Client: The target is a putative ArsR family transcriptional regulator from Verrucomicrobiota.

Target sequence: MATKKVKADRCVTMLKALADEHRWDIVRTLLAESLSVSQLGERLGMPQPNVSKHLAILRAAGIVVTERVGKEVRGGIAAAFRAELSRNKNRLDLGCCSFDFNAARK

Starting minibinder sequence: HVSKKVLKAFELFKKLVSKGEISVDEAEEYIKFFEENGVEMSIIGKEPGLLEIYVELPNGEEFEGEAKLKSEEDADRKEVKTVDELLEEEENQ

Predicted starting complex, target first:
Amino acid sequence: MATKKVKADRCVTMLKALADEHRWDIVRTLLAESLSVSQLGERLGMPQPNVSKHLAILRAAGIVVTERVGKEVRGGIAAAFRAELSRNKNRLDLGCCSFDFNAARK
Amino acid sequence: HVSKKVLKAFELFKKLVSKGEISVDEAEEYIKFFEENGVEMSIIGKEPGLLEIYVELPNGEEFEGEAKLKSEEDADRKEVKTVDELLEEEENQ
């Protein structure tokens, strides 16, 4: 029925946004602290244009927001996305897919 | 019981995942197909760029695998065939 199809469509949207190795790292980093494009590039060993491209993709998916702070653009996790993760122990569970942003239990 | 169509798609999916890489468009097509045909599927992202994949057929047959998402640079811009199109090609061999 429509409910399962809606969840499957959201899984595809999240896969497009989150399954890239670099975007996963960006999201996990921003969950811990907001950083500028230059700081993300330094932290992750990634060119700033690539960081900006990934942030735009994550922004379009509703995962991150960006704002100008001084001369730089800073990224953070969108409030609605963070609230969803907080209600679910830092996991996004969409039925047919889930994304676990906790450190792997060891 | 499981239809021949679903069994063939399951085998094609196992082959795809066993190659070790999958594009988002390929994953999208199988997610849609399995949802439409009542097959349970779980894709779990716990590590950067790595997907843990689980599929369970209605008859209890299971598959577990891992695959990396192809990077945007590695992903071909060619159209990805739907599962139904892939199945049709198998029948026409």
């Amino acid at each position: 029925m429509a409910t399962k199809k809606v969840k499957a469509d959201r899984c595809v949207t999240m896969l497009k946004a989150l399954a890239d190795e670099h975007r996963w790292d960006i999201v996990r980093t921003l969950l811990a602290e907001s950083l500028s494009v230059s700081q993300l590039g330094e932290r992750l060993g990634m060119p700033q244009p690539n960081v900006s491209k990934h942030l735009a993709i994550l922004r379009a998916a509703g995962i991150v927001v960006t704002e100008r702070v001084g001369k730089e653009v800073r990224g953070g996790i969108a409030a609605a996305f963070r609230a969803e993760l907080s209600r679910n122990k830092n996991r996004l569970d969409l039925g047919c897919c889930s994304f676990d942003f906790n450190a792997a239990r060891k | 019981h499981v239809s021949k169509k679903v069994l063939k798609a399951f085998e094609l999916f196992k082959k795809l995942v066993s190659k070790g890489e999958i594009s988002v468009d390929e994953a999208e097509e199988y997610i849609k197909f399995f949802e439409e045909n009542g097959v349970e599927m779980s894709i779990i992202g716990k590590e950067p760029g790595l997907l843990e994949i689980y599929v369970e057929l209605p008859n209890g047959e299971e598959f577990e695998g891992e695959a990396k998402l192809k990077s945007e640079e590695d992903a071909d811009r060619k159209e990805v065939k739907t599962v139904d199109e892939l199945l049709e090609e198998e029948e026409n061999q």

Consultant: All the structures and binding effects here come from computational predictions of the complex, not from measurements.

Client: What does I43M, in the binder's second strand, do?

Consultant: Predicted affinity is about the same. Methionine loses the isoleucine's packing against target L15 but keeps the backbone hydrogen bonds to target C96 and S98, which need no particular side chain. The starting design remains the running best.

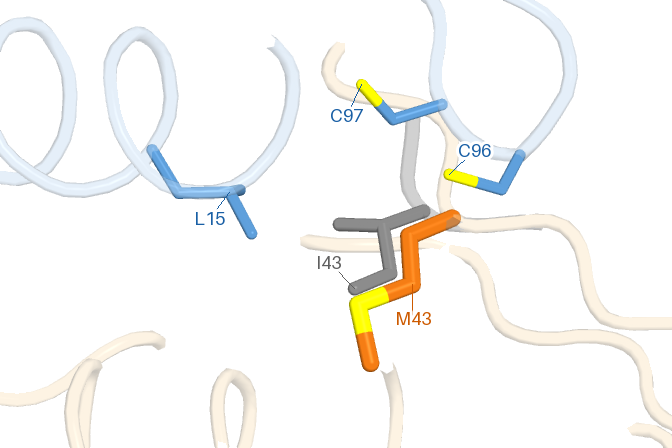
I43M near target L15, C96 and C97, with the old side chain gray, the new one orange and target residues blue. Here and below, any dashes link polar atoms that lie close in one sampled model; a bond that most other predictions lack is treated as absent in the text.

Client: And E35Q, in the binder's second helix?

Consultant: The calculation has no real preference. Glutamine still rests against target K4 and A8 and adds a hydrogen bond to the K4 backbone. The negative charge seems dispensable, but the edit is not kept.

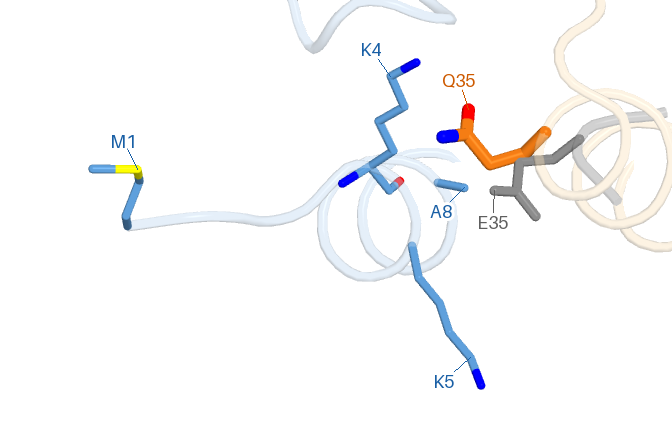
E35Q beside target K4, K5 and A8.

Client: What about E72I, in a binder loop?

Consultant: It is predicted to be harmless, with no gain. The salt bridge to target R23 disappears and isoleucine finds no lasting partner, suggesting that this bridge contributes little.

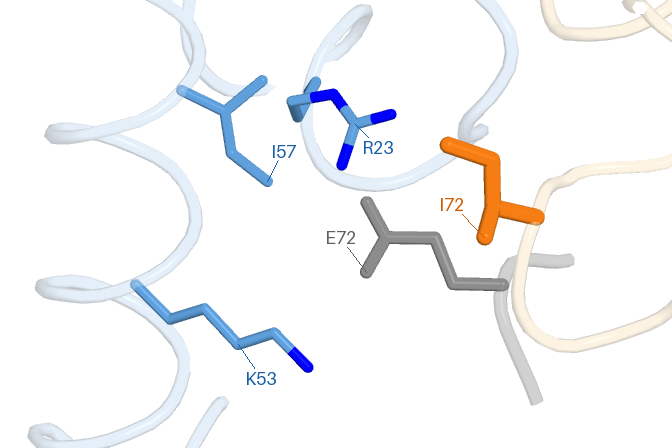
E72I with target R23, K53 and I57.

Client: Back in the second helix, how does I31L fare?

Consultant: The modelled interaction is essentially unchanged. The side chain's packing shifts from target V12 to C96, and binder E28 loses its salt bridge to target K16. A similar hydrophobic residue appears acceptable, though I31 stays.

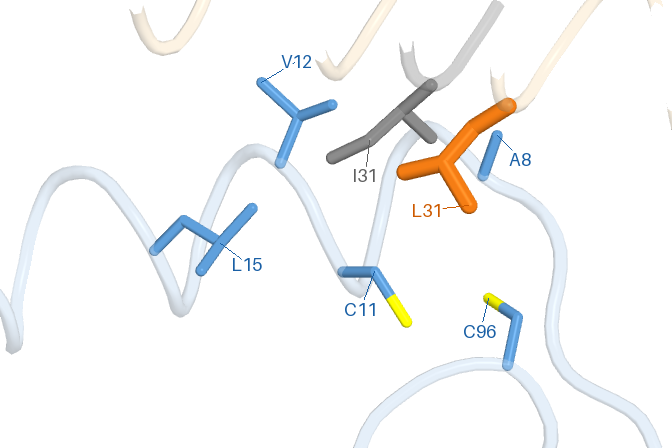
I31L among target A8, V12, L15 and C96.

Client: And I31G at the same position?

Consultant: That is predicted to weaken binding. Glycine removes the side chain that met target V12, and this variant cannot be placed reliably on the target. Lost hydrophobic contact and a less stable helix are both plausible causes.

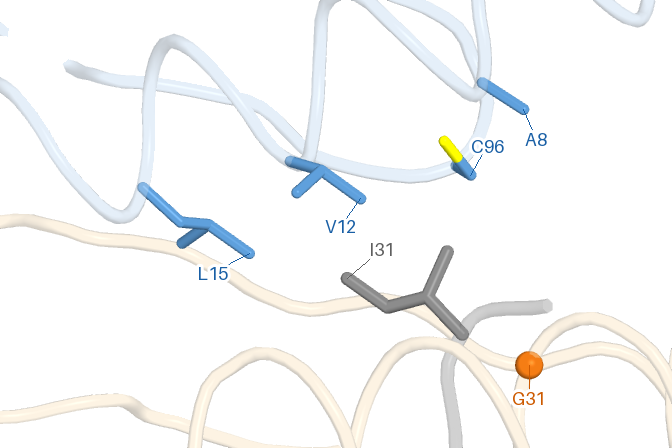
I31G with target A8, V12, L15 and C96.

Client: What happens with V24I, earlier in that helix?

Consultant: Predicted affinity holds level. Isoleucine lies against target L15 and K16 just as valine does, so its extra carbon reaches no new partner. The starting design is still the running best.

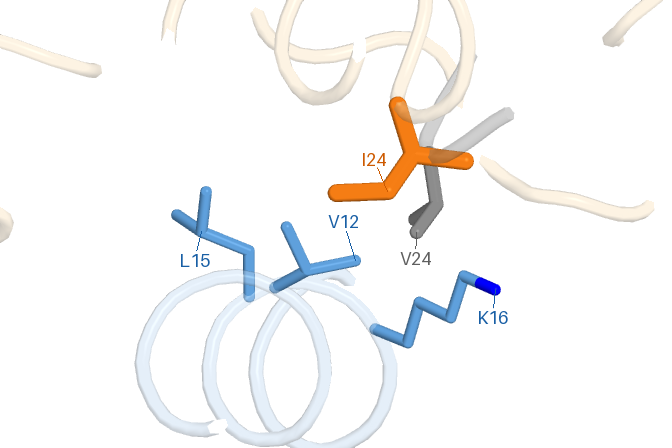
V24I near target V12, L15 and K16.

Client: How about G45L, in the second strand?

Consultant: This edit is predicted to strengthen binding, and the variant becomes the running best. Glycine offers only backbone hydrogen bonds to target S98 and D100. Leucine keeps them and adds a side chain that nestles against target L18, W24 and F99.

Elsewhere, binder K46 gains contact with target A103, while binder I43 and L51 lose theirs with target L15. The likely benefit is that leucine covers a hydrophobic patch that glycine cannot reach.

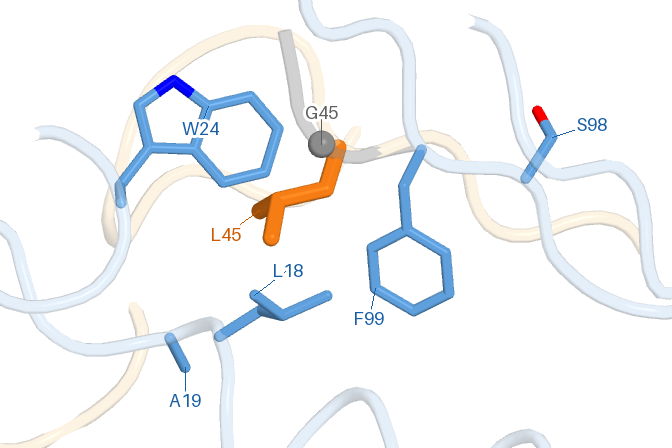
G45L with target L18, W24, S98 and F99.

Client: With L45 carried forward, what does K32Y do in the second helix?

Consultant: It is strongly disfavored by the calculation. The lysine has no consistent contact with the target, and the tyrosine variant has no dependable docked arrangement, so the contacts do not explain the drop. Even a position without a target partner can be risky to change.

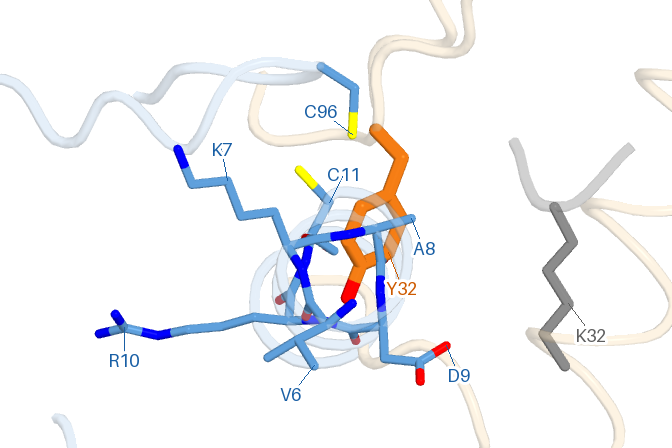
K32Y, overlaid on the earlier design's pose, near target A8, D9 and C96.

Client: What about I31S in that helix?

Consultant: Predicted affinity is far lower. In the running best, I31 sits against target A8 and V12, whereas serine only grazes target C96. Binder E28 loses its bridge to target K16 and lies near the like-charged target D9. Binder E35 loses a hydrogen bond to the target K5 backbone, although binder V24 gains contact with target V12. Taken with the leucine and glycine variants, this suggests that position 31 needs a sizeable hydrophobic side chain.

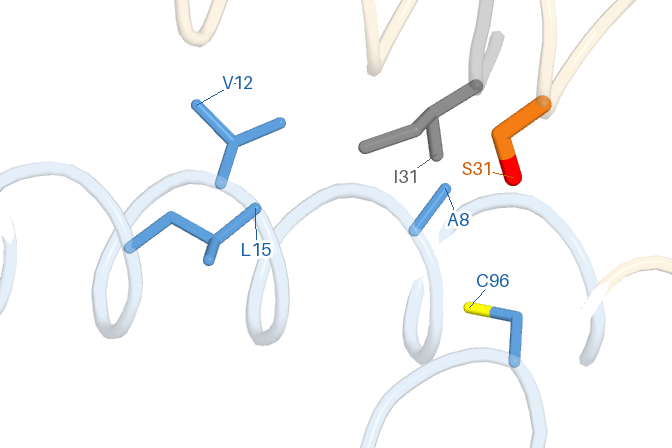
I31S beside target A8, V12, L15 and C96.

Client: And L45Y, back in the second strand?

Consultant: The calculation rates it about level with leucine, which stays. Tyrosine preserves the strand pairing and the contacts with target L18, W24 and F99. It also touches target A19 and hydrogen bonds to the L18 backbone, while binder K46 meets target D100. Either side chain seems to cover the patch adequately, and the added contacts bring no clear gain.

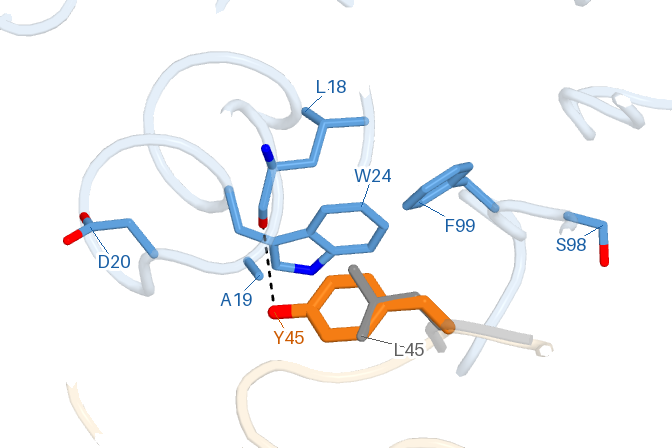
L45Y among target L18, A19, W24 and F99.

Client: What does I44Q do next door?

Consultant: It is predicted to be neutral. Isoleucine only brushes target R91 and S98, and glutamine only S98, so there is apparently little to lose.

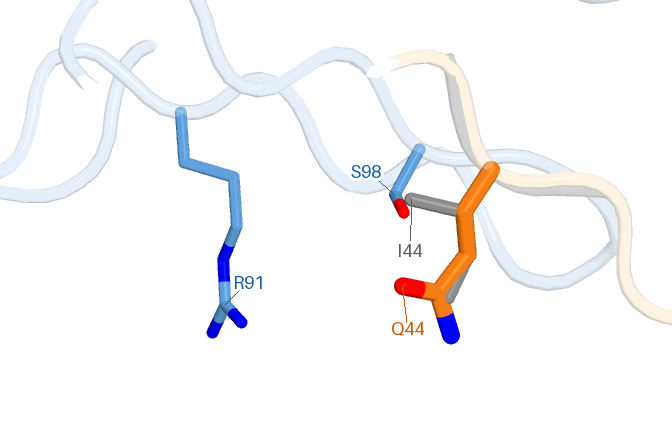
I44Q with target R91 and S98.

Client: And G49A, in the loop after that strand?

Consultant: Modelled binding hardly moves. Glycine's faint contact with target A19 goes, and alanine makes no regular contact in its place.

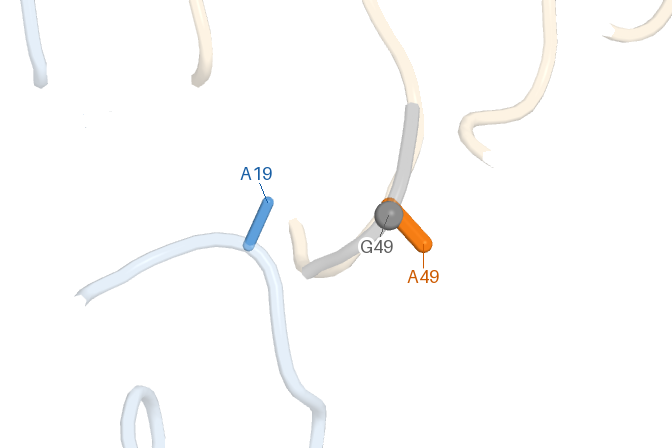
G49A near target A19.

Client: Does the charge reversal E47K, in the same loop, matter?

Consultant: It makes little difference to predicted affinity. Glutamate skims target W24 and K106, and lysine skims just W24. Neither charge appears important at this peripheral position.

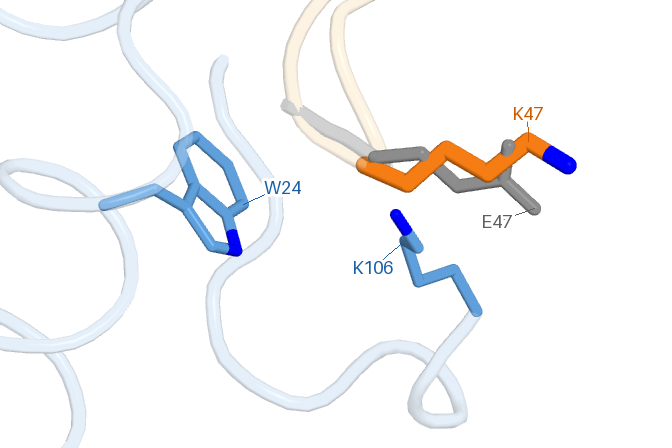
E47K with target W24 and K106.

Client: How does E28L fare in the second helix?

Consultant: The modelled interaction gets weaker. Leucine keeps the contact with target V12 but cannot form glutamate's salt bridge with target K16, and binder I31 loses contact with target A8. The missing bridge may contribute, but I31L loses it too without a clear penalty, so it may not be the whole explanation.

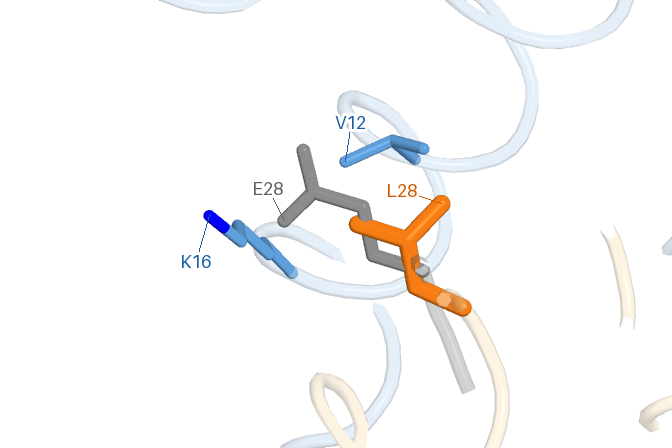
E28L beside target V12 and K16.

Client: What about the loop edit E72D?

Consultant: It is neither favored nor disfavored by the calculation. The shorter aspartate retains the salt bridge to target R23 and no longer sits close to the negative target D20. As with isoleucine here, the choice of side chain seems to matter little.

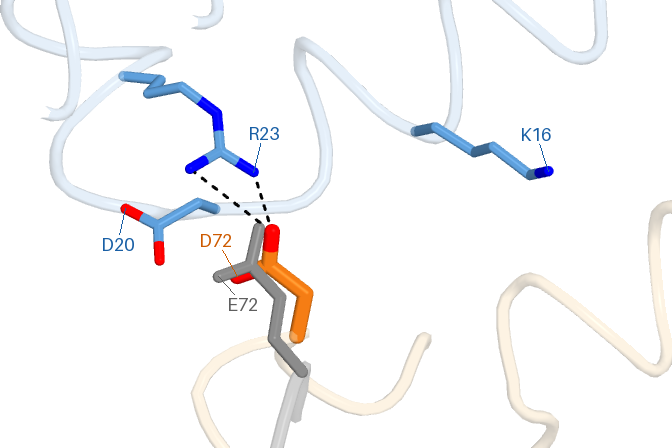
E72D with target K16, D20 and R23.

Client: And K46H, just past the second strand?

Consultant: Predicted binding stays much the same. Histidine keeps the lysine's contact with target A103 and adds one with target D100, to no evident advantage.

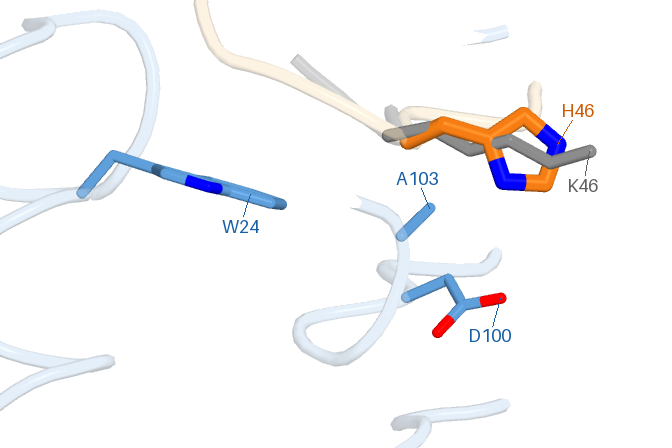
K46H near target W24, D100 and A103.

Client: What does E35I do in the second helix?

Consultant: It is predicted to be harmless but no help. Isoleucine still leans on target K4 and A8, while giving up the packing and backbone hydrogen bond with target K5. Glutamate, glutamine and isoleucine all seem to serve here. The running best still carries only G45L.

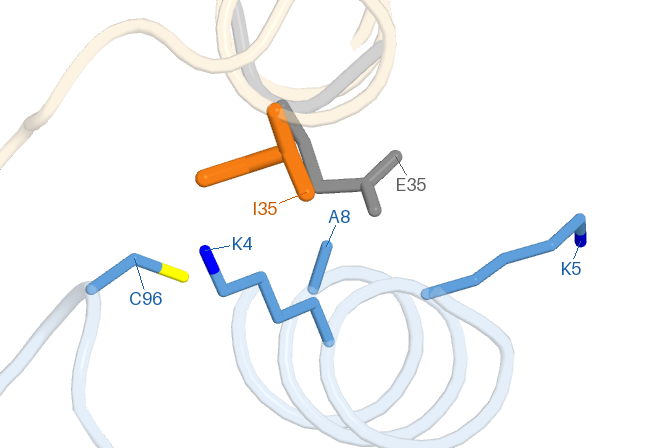
E35I with target K4, K5 and A8.

Client: And I43F, in the second strand?

Consultant: The modelled interaction gets much stronger, and this variant becomes the running best. Phenylalanine keeps the backbone hydrogen bonds to target C96 and S98, but loses isoleucine's packing against target C97. The gains lie elsewhere: binder M41 meets target C96, and binder S71 meets target A19 and D20. Meanwhile, binder K46 leaves target A103, and binder E72 loses its bridge to target R23.

The ring may settle the binder into a slightly different position, but its own contacts do not explain so large a gain.

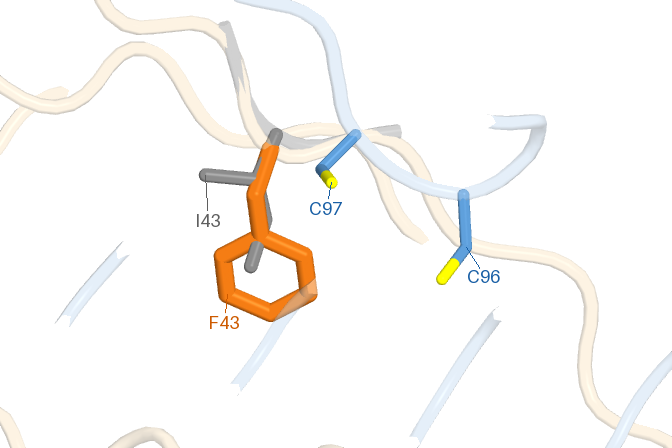
I43F beside target C96 and C97.

Client: Which design is best overall?

Consultant: The one carrying G45L and I43F. Its predicted affinity is far higher than the starting design's, and its interface is modelled with confidence.

Final sequence: HVSKKVLKAFELFKKLVSKGEISVDEAEEYIKFFEENGVEMSFILKEPGLLEIYVELPNGEEFEGEAKLKSEEDADRKEVKTVDELLEEEENQ

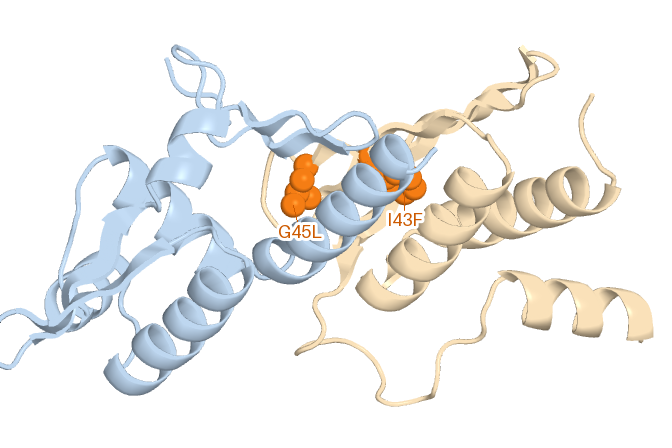
The final complex, with the target pale blue, the binder pale orange and the changed side chains, F43 and L45, as orange spheres.

Client: So what does this target want from a binder?

Consultant: The predictions favor a strand whose backbone pairs with target C96, S98 and D100. On that strand, binder position 45 does best with a large side chain, leucine or tyrosine, covering target L18, W24 and F99. With L45 present, phenylalanine is strongly preferred to isoleucine at 43.

On the binder's second helix, they favor a hydrophobic residue such as isoleucine at 31, against target A8 and V12, and glutamate at 28, by target V12 and K16. Binder positions 24 and 35 add packing and tolerate the replacements tried. Around these, binder M41 meets target C96, P48 meets target E21 and W24, L69 and S71 meet target A19, and E73 bridges to target R23, though no edit tests them directly.

The predictions argue against glycine or serine at binder position 31, leucine at 28 and tyrosine at 32. The edits at 44, 46, 47, 49 and 72 make little predicted difference, so the priority is to keep the helix's packing and the strand's pairing while covering the hydrophobic patch beside that strand.